The target was a hemerythrin domain-containing protein from Streptosporangiaceae bacterium NEAU-GS5.

Target sequence: MIDFTMMYAVHAAFRRDLRLLAHHLDEARWDMFTRQLLVHHQAEDASLWPVVRERLGGDARGLAILADMEAEHALIDPLLEARDVVKLAEALNAHLDHEEREALPLIDSVLTEQEWARFAAGTRERQGGVNEDVKAFLAWLLEDAPGDLRERVFAFLPPQARQILAS

Starting nanobody, numbered sequentially along the chain: QVQLVESGGRLVQTGGSLRLSCAASGDTSRIIASGWFRQAPGKEREFVAAINSGGSTTYYADSVAGRFTISRDNAKNTVALQMNSLKPEDTAIYYCAAIGGYSSGYREMYWGQGTQVTVSS

Predicted starting complex, target first:
Amino acid sequence: MIDFTMMYAVHAAFRRDLRLLAHHLDEARWDMFTRQLLVHHQAEDASLWPVVRERLGGDARGLAILADMEAEHALIDPLLEARDVVKLAEALNAHLDHEEREALPLIDSVLTEQEWARFAAGTRERQGGVNEDVKAFLAWLLEDAPGDLRERVFAFLPPQARQILAS
Amino acid sequence: QVQLVESGGRLVQTGGSLRLSCAASGDTSRIIASGWFRQAPGKEREFVAAINSGGSTTYYADSVAGRFTISRDNAKNTVALQMNSLKPEDTAIYYCAAIGGYSSGYREMYWGQGTQVTVSS
Repeated sequence: MIDFTMMYAVHAAFRRDLRLLAHHLDEARWDMFTRQLLVHHQAEDASLWPVVRERLGGDARGLAILADMEAEHALIDPLLEARDVVKLAEALNAHLDHEEREALPLIDSVLTEQEWARFAAGTRERQGGVNEDVKAFLAWLLEDAPGDLRERVFAFLPPQARQILAS
Repeated sequence: QVQLVESGGRLVQTGGSLRLSCAASGDTSRIIASGWFRQAPGKEREFVAAINSGGSTTYYADSVAGRFTISRDNAKNTVALQMNSLKPEDTAIYYCAAIGGYSSGYREMYWGQGTQVTVSS
């Protein structure tokens, strides 16, 4: 069983930011949200879906789910460029729901925990490898997070990341 | 390379209907989604509608939902936009877009030259 704690935490942060941006389009929040969303989608399209696709073989239903994920990402990018927060929220919330409902179970059915860990490591590298980037990501991720989510994320993190978060 | 050619833009009256078509040629296997965007004078280009390459999933901007319908014919490599109940605010140049994967950190996008739609009051 793959531990999707970080995936759900990132999705919760996106949903949080969509709500806040719809209320007031703060430029700093927009910039961080956009950076994190693009890193997230680019990592999936470049590093996750190709491995999952390879493991699926000729499973037509699984391949259609992956095609939907890539197409949904492709449609979100123009909405980010246009800064259309209302339409972006509708499209991105629907995409996150679809991914959680269908793509995450698919991933769990065909990837090993080691393959998942490689994807997660690659995603961290896309965010920048220095402590400042990690600290900024974790601060963004955990902003206003419920206590139980904070505890699960903290327990999931490797010791180096825990030290960065505590400093 | 992917090449896109739009057709069907013209002058219509408010409440009228119009069908735009976009023919894709070249390496069409790279296309994972197709869409229509529009740009009115003095405004930024905005999303109108999109469809995945399989045809099963469609998305619409709120301003056109219920009035416009996107469809595709994969055998002919065409994407169409049926526009009903047209309003003056629908006046714009309409661009067909083909959307690919990421290449070197960039979204592969292919654009047609655009077709003018004018809706008179």

Nothing was tested in the laboratory, so every structure and every effect on binding described here is a computed prediction.

The first variant changed tyrosine 102 to leucine in the binder's CDR3, and binding was expected to decrease relative to the starting design. The mutation exchanged an aromatic ring and its hydroxyl for a smaller aliphatic group. Neither design could be placed on the target with confidence, so the decline could not be traced to a contact. The starting design remained the current lead.

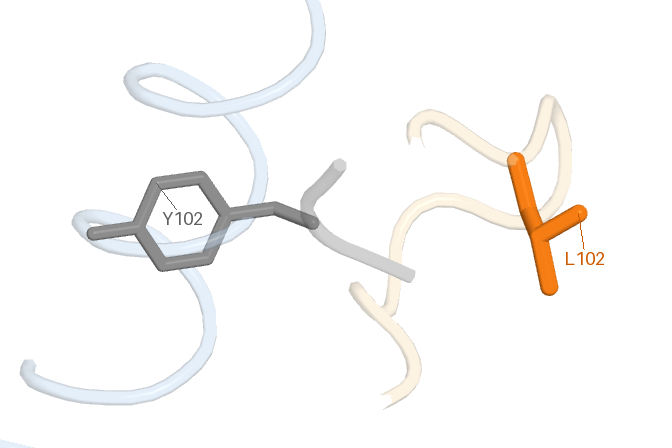
Tyrosine 102 to leucine, with the old binder superposed on the new pose, the old side chain in gray and the new in orange; target residues, blue in these close-ups, are too distant to appear. These views use one predicted model apiece and draw its polar contacts as dashes; a bond that most other predictions lack is treated as absent in the text.

With tyrosine 102 changed to phenylalanine instead, the binder was predicted to underperform the current lead. This mutation kept the ring and removed only the hydroxyl, which suggested that a purely nonpolar side chain suited the position poorly. The binding mode was still uncertain, however, and the variant was set aside.

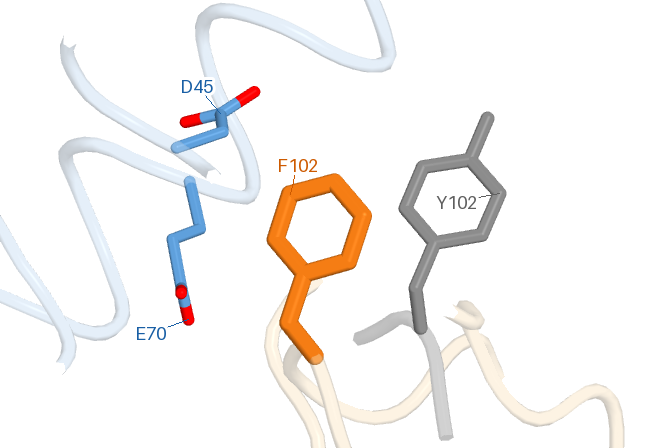
Tyrosine 102 to phenylalanine, with the old binder superposed on the new pose and target Asp45 and Glu70 shown.

Mutating serine 56 to threonine in CDR2 brought essentially no shift in predicted binding. Threonine retains the hydroxyl of serine and adds a methyl group. In the modelled complex Thr56 made no persistent contact with the target, so the extra carbon probably had little to act on. The current lead was unchanged.

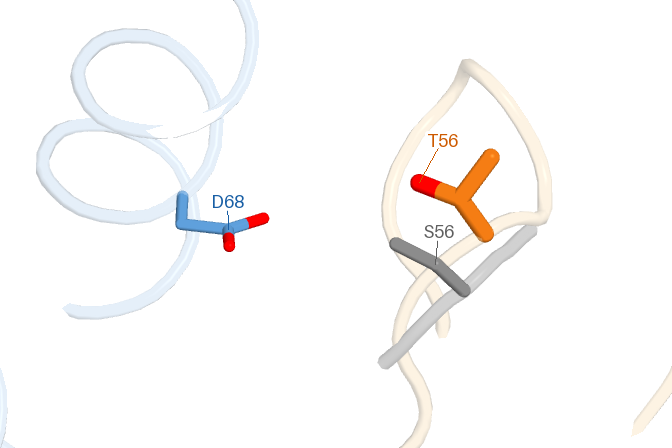
Serine 56 to threonine, shown with target Asp68.

For serine 56 to glutamate, the model indicated a fall in affinity. A long, negatively charged side chain may have been less acceptable here than the small, neutral serine and threonine. With no reliable pose before or after the mutation, no repelling partner could be identified, and the glutamate was not kept.

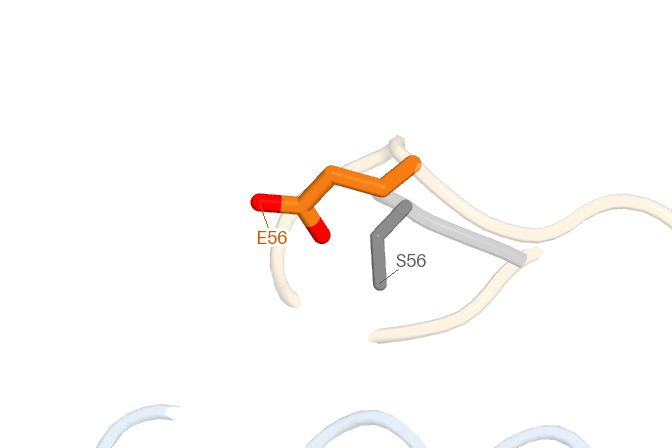
Serine 56 to glutamate, with the old binder superposed on the new pose and no target residue near enough to draw.

Predicted affinity after tyrosine 59 to phenylalanine, also in CDR2, stood about level with that of the current lead. Phe59 rested against target Leu75, a natural pairing of two hydrophobic side chains. The tyrosine's own contacts were unknown, because the starting pose was unresolved, so the effect of losing the hydroxyl could not be examined. The mutation was not carried forward.

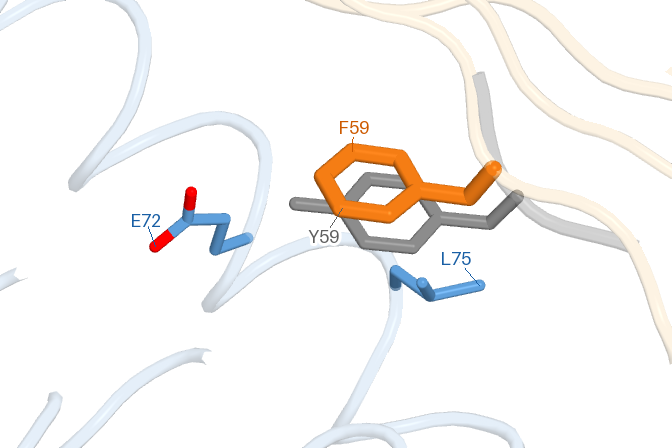
Tyrosine 59 to phenylalanine, shown with target Glu72 and Leu75.

Modelling suggested that, upon mutation of glycine 105 to alanine in CDR3, the binder lost affinity for the target. Glycine can adopt backbone conformations that are costly for other residues, and even a methyl group may have restricted the loop. No dependable complex emerged to support that reading, and the variant was dropped.

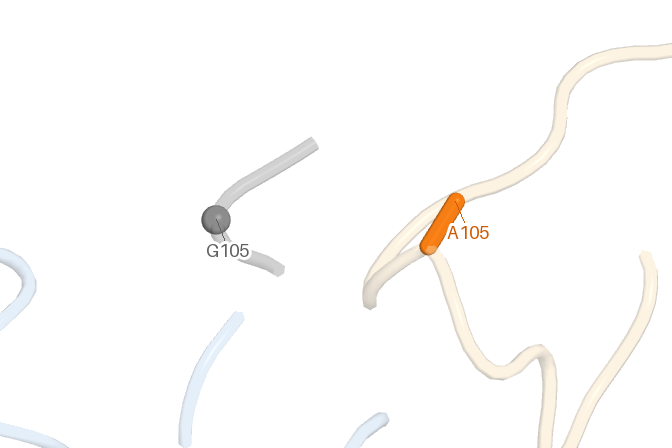
Glycine 105 to alanine, with the old binder superposed on the new pose and no target residue within drawing range.

When glycine 105 was changed to glutamine, binding was expected to decrease relative to the current lead. The pose again remained undefined. Since both a small nonpolar side chain and a longer polar one had scored below glycine, the simplest inference was that the loop needed flexibility or free space at this point. Gly105 was retained.

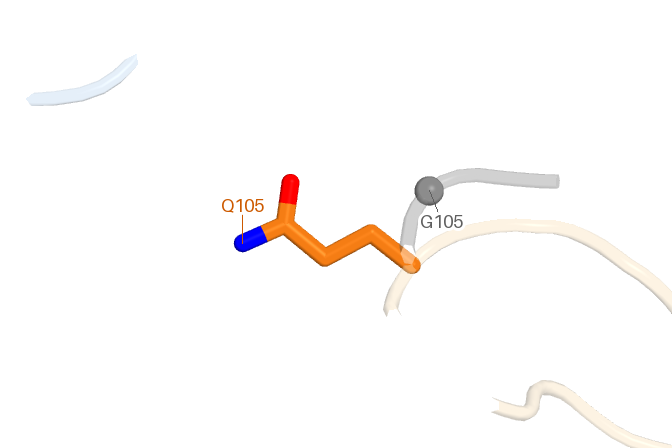
Glycine 105 to glutamine, with no target residue close enough to be shown.

With isoleucine 32 changed to leucine in CDR1, the binder was predicted to outbind the current lead by a wide margin. Whereas the starting design had lacked a credible pose, Leu32 packed against target Glu70 and Ala74. The two isomers are similarly hydrophobic, but leucine branches one carbon farther from the backbone. That shape may have fitted better over the small alanine and the aliphatic stem of the glutamate. This variant became the current lead.

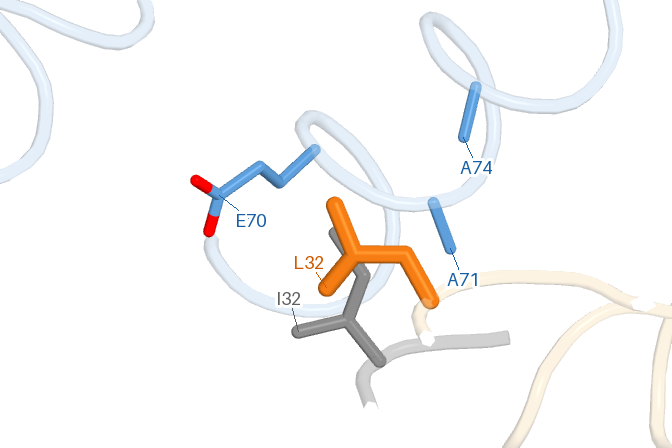
Isoleucine 32 to leucine, shown with target Glu70, Ala71 and Ala74.

Introducing threonine 57 to isoleucine in CDR2 together with tyrosine 102 to arginine in CDR3 gave an improvement in predicted binding. Position 57 lay against target Leu75 both before and after, but isoleucine offered that leucine a wholly nonpolar surface. Tyr102 had packed against target His41, Gln42 and Asp45 and hydrogen-bonded to Asp77, whereas Arg102 held no lasting contact.

The interface also changed elsewhere. Binder Arg107 gained a salt bridge to target Asp45, binder Tyr106 came to rest on target Gln42, and framework Phe37 met target Glu81. Two hydrogen bonds disappeared, one from the backbone of binder Gly105 to target Gln42 and one from Arg107 to the backbone of target His73. Removing the tyrosine may have let Arg107 reach Asp45, but neither mutation was tried alone, so the gain could not be assigned to either. Both passed into the current lead.

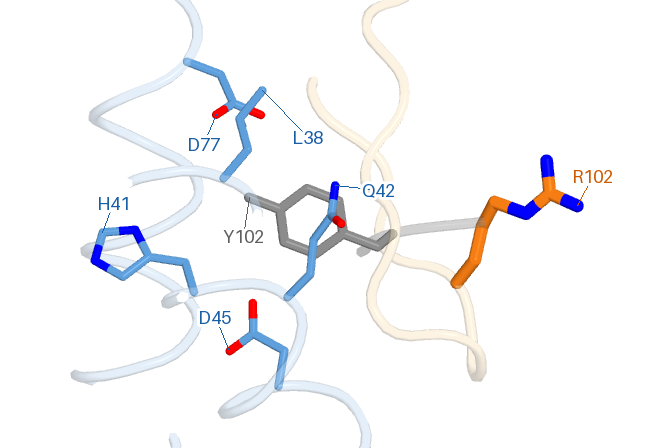
Tyrosine 102 to arginine, shown with target Leu38, His41, Gln42, Asp45 and Asp77.

For glycine 54 to serine in CDR2, the model registered little change in affinity. Neither residue engaged the target consistently. The loop apparently tolerated a small polar side chain without putting it to use, and the current lead kept its glycine.

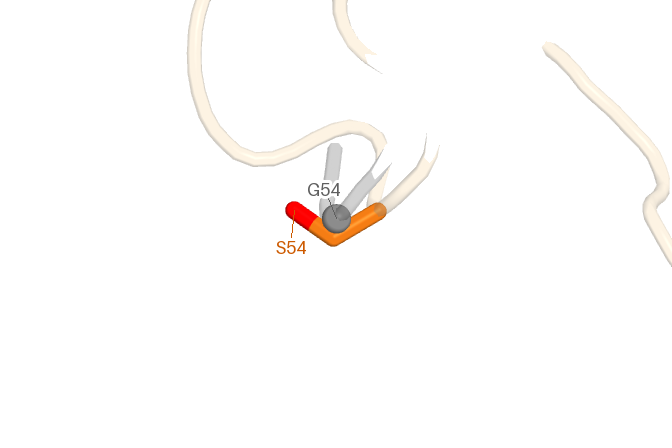
Glycine 54 to serine, with no target residue near enough to draw.

Predicted affinity after arginine 107 to glutamine in CDR3 stood far below that of the current lead. Arg107 had formed salt bridges with target Asp45 and Asp77 while packing against His73 and Ala74. Its broad, positively charged guanidinium group could serve two carboxylates at once, which the shorter, neutral glutamine could not match. The variant no longer docked convincingly, suggesting that this arginine anchored the complex. The mutation was rejected.

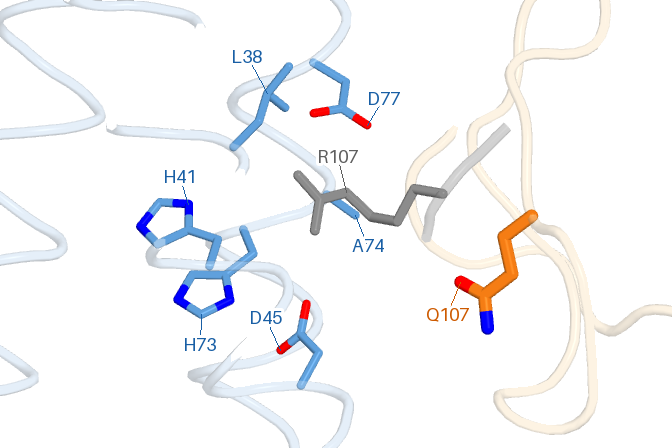
Arginine 107 to glutamine, with the variant superposed on the earlier pose and target Leu38, His41, Asp45, His73, Ala74 and Asp77 shown.

Modelling suggested that, upon mutation of glycine 101 to lysine in CDR3, the binder gained affinity for the target. The glycine had made no stable contact, but Lys101 reached target Glu70 and formed a salt bridge. A second salt bridge appeared between binder framework Arg45 and target Glu81. The lysine also came close to the like charge of target Arg53, although the new attractions evidently outweighed any repulsion. The variant was adopted as the current lead.

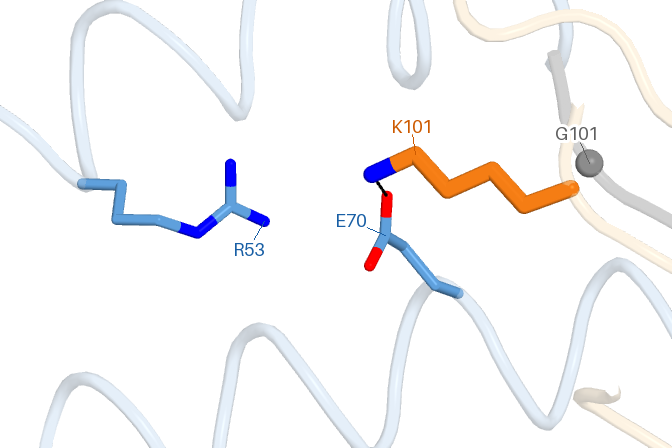
Glycine 101 to lysine, shown with target Arg53 and Glu70.

Once serine 104 was changed to glycine in CDR3, binding was expected to increase relative to the current lead. Ser104 had only grazed target Ala46, and Gly104 brushed Gln42, Ala46 and Arg126 just as lightly. Such marginal contacts did not explain the gain. A more flexible loop may have let the binder settle better, in keeping with the return of packing between binder Leu32 and target Glu70. Gly104 was carried forward in the current lead.

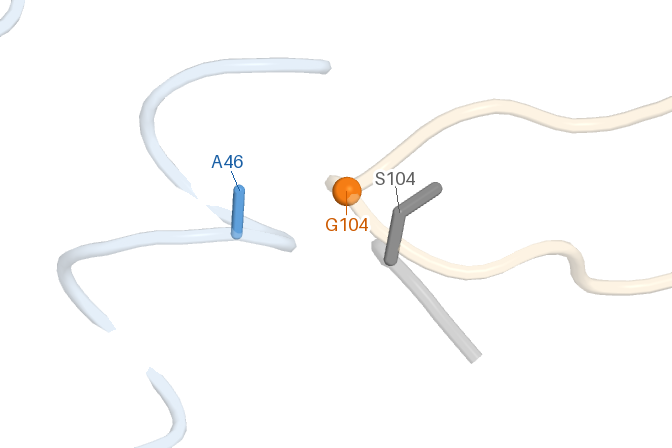
Serine 104 to glycine, shown with target Ala46.

With glutamate 108 changed to lysine in CDR3, the binder was predicted roughly to match the current lead. Although the mutation reversed a charge immediately beside Arg107, neither side chain had a regular partner on the target. Added positive charge therefore seemed to offer little unless it could reach an acidic residue. Glu108 stayed in place.

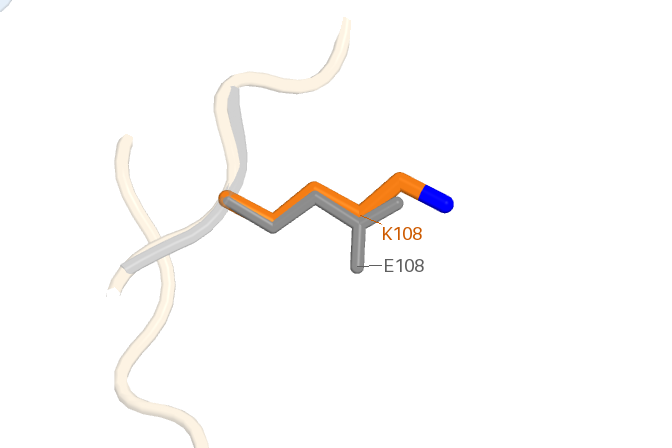
Glutamate 108 to lysine, with no target residue within drawing range.

Mutating isoleucine 57 to proline in CDR2 produced a steep decline in predicted binding. Ile57 had packed against target Leu75, and the proline variant had no trustworthy pose. Proline constrains the backbone and lacks an amide hydrogen, so it may have distorted CDR2 as well as withdrawing surface from Leu75. The current lead was retained.

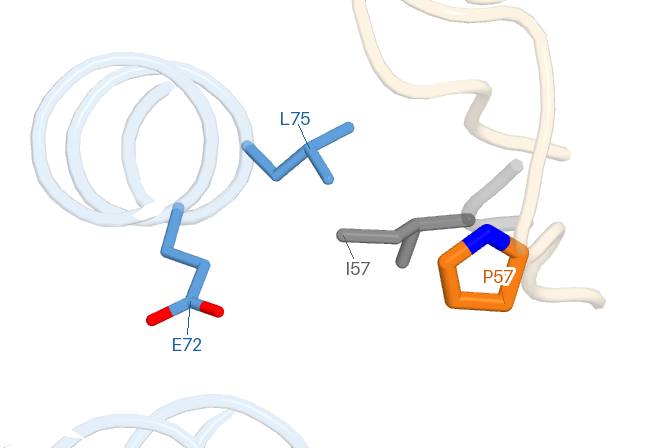
Isoleucine 57 to proline, with the variant superposed on the earlier pose and target Glu72 and Leu75 shown.

For isoleucine 57 to valine combined with tyrosine 59 to phenylalanine, the model indicated a large fall in affinity. Val57, though one carbon smaller, still touched target Leu75. Tyr59 had packed against target Leu75, Lys87, Glu90 and Ala91, but Phe59 kept only the contact with Ala91. The hydroxyl may have helped seat the ring beside the charged residues, or the shorter valine may have loosened the whole patch. Phenylalanine had made little difference in the starting design, but that background was poorly defined, and the two effects could not be separated here. Neither mutation was kept.

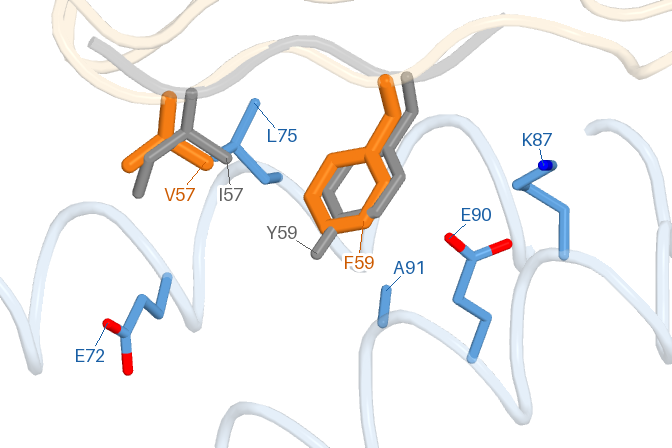
Isoleucine 57 to valine and tyrosine 59 to phenylalanine, shown with target Glu72, Leu75, Lys87, Glu90 and Ala91.

The best design overall carried isoleucine 32 to leucine, threonine 57 to isoleucine, glycine 101 to lysine, tyrosine 102 to arginine and serine 104 to glycine. It was predicted to bind far better than the starting nanobody, and its interface was modelled with confidence.

Final sequence: QVQLVESGGRLVQTGGSLRLSCAASGDTSRILASGWFRQAPGKEREFVAAINSGGSITYYADSVAGRFTISRDNAKNTVALQMNSLKPEDTAIYYCAAIGKRSGGYREMYWGQGTQVTVSS

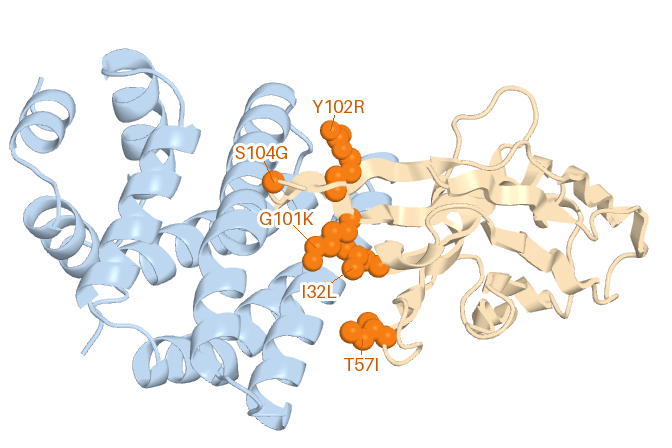
The final complex, with the target in pale blue, the binder in pale orange and the side chains that differ from the start as orange spheres.

Taken together, the predictions favored a binder that covered the nonpolar helical surface at target Ala74, Leu75, Pro78 and Leu79 with well-fitted hydrophobic side chains. Binder Leu32 and Ala33 lay over Ala74, while Asn52, Ile57 and Tyr59 gathered around Leu75. Ile99, Met109 and framework Phe37 and Phe47 enclosed Pro78. At the margins, binder Tyr106 and Trp111 packed against target Gln42 and Glu81, respectively.

Around this core, the predictions favored long basic side chains within reach of the target's acids: above all Arg107 for Asp45 and Asp77, then Lys101 for Glu70 and Arg45 for Glu81. Target Lys87 was met by the opposite charge of binder Asp62 and by the backbone of Tyr60. Glycine was preferred at binder position 104 and, in the starting design, at 105, while the mutations at 54 and 108 added nothing. The models argued most strongly against neutralizing Arg107, placing proline at 57, or trimming Ile57 and Tyr59 together, and with less structural support against glutamate at 56 and leucine or phenylalanine at 102.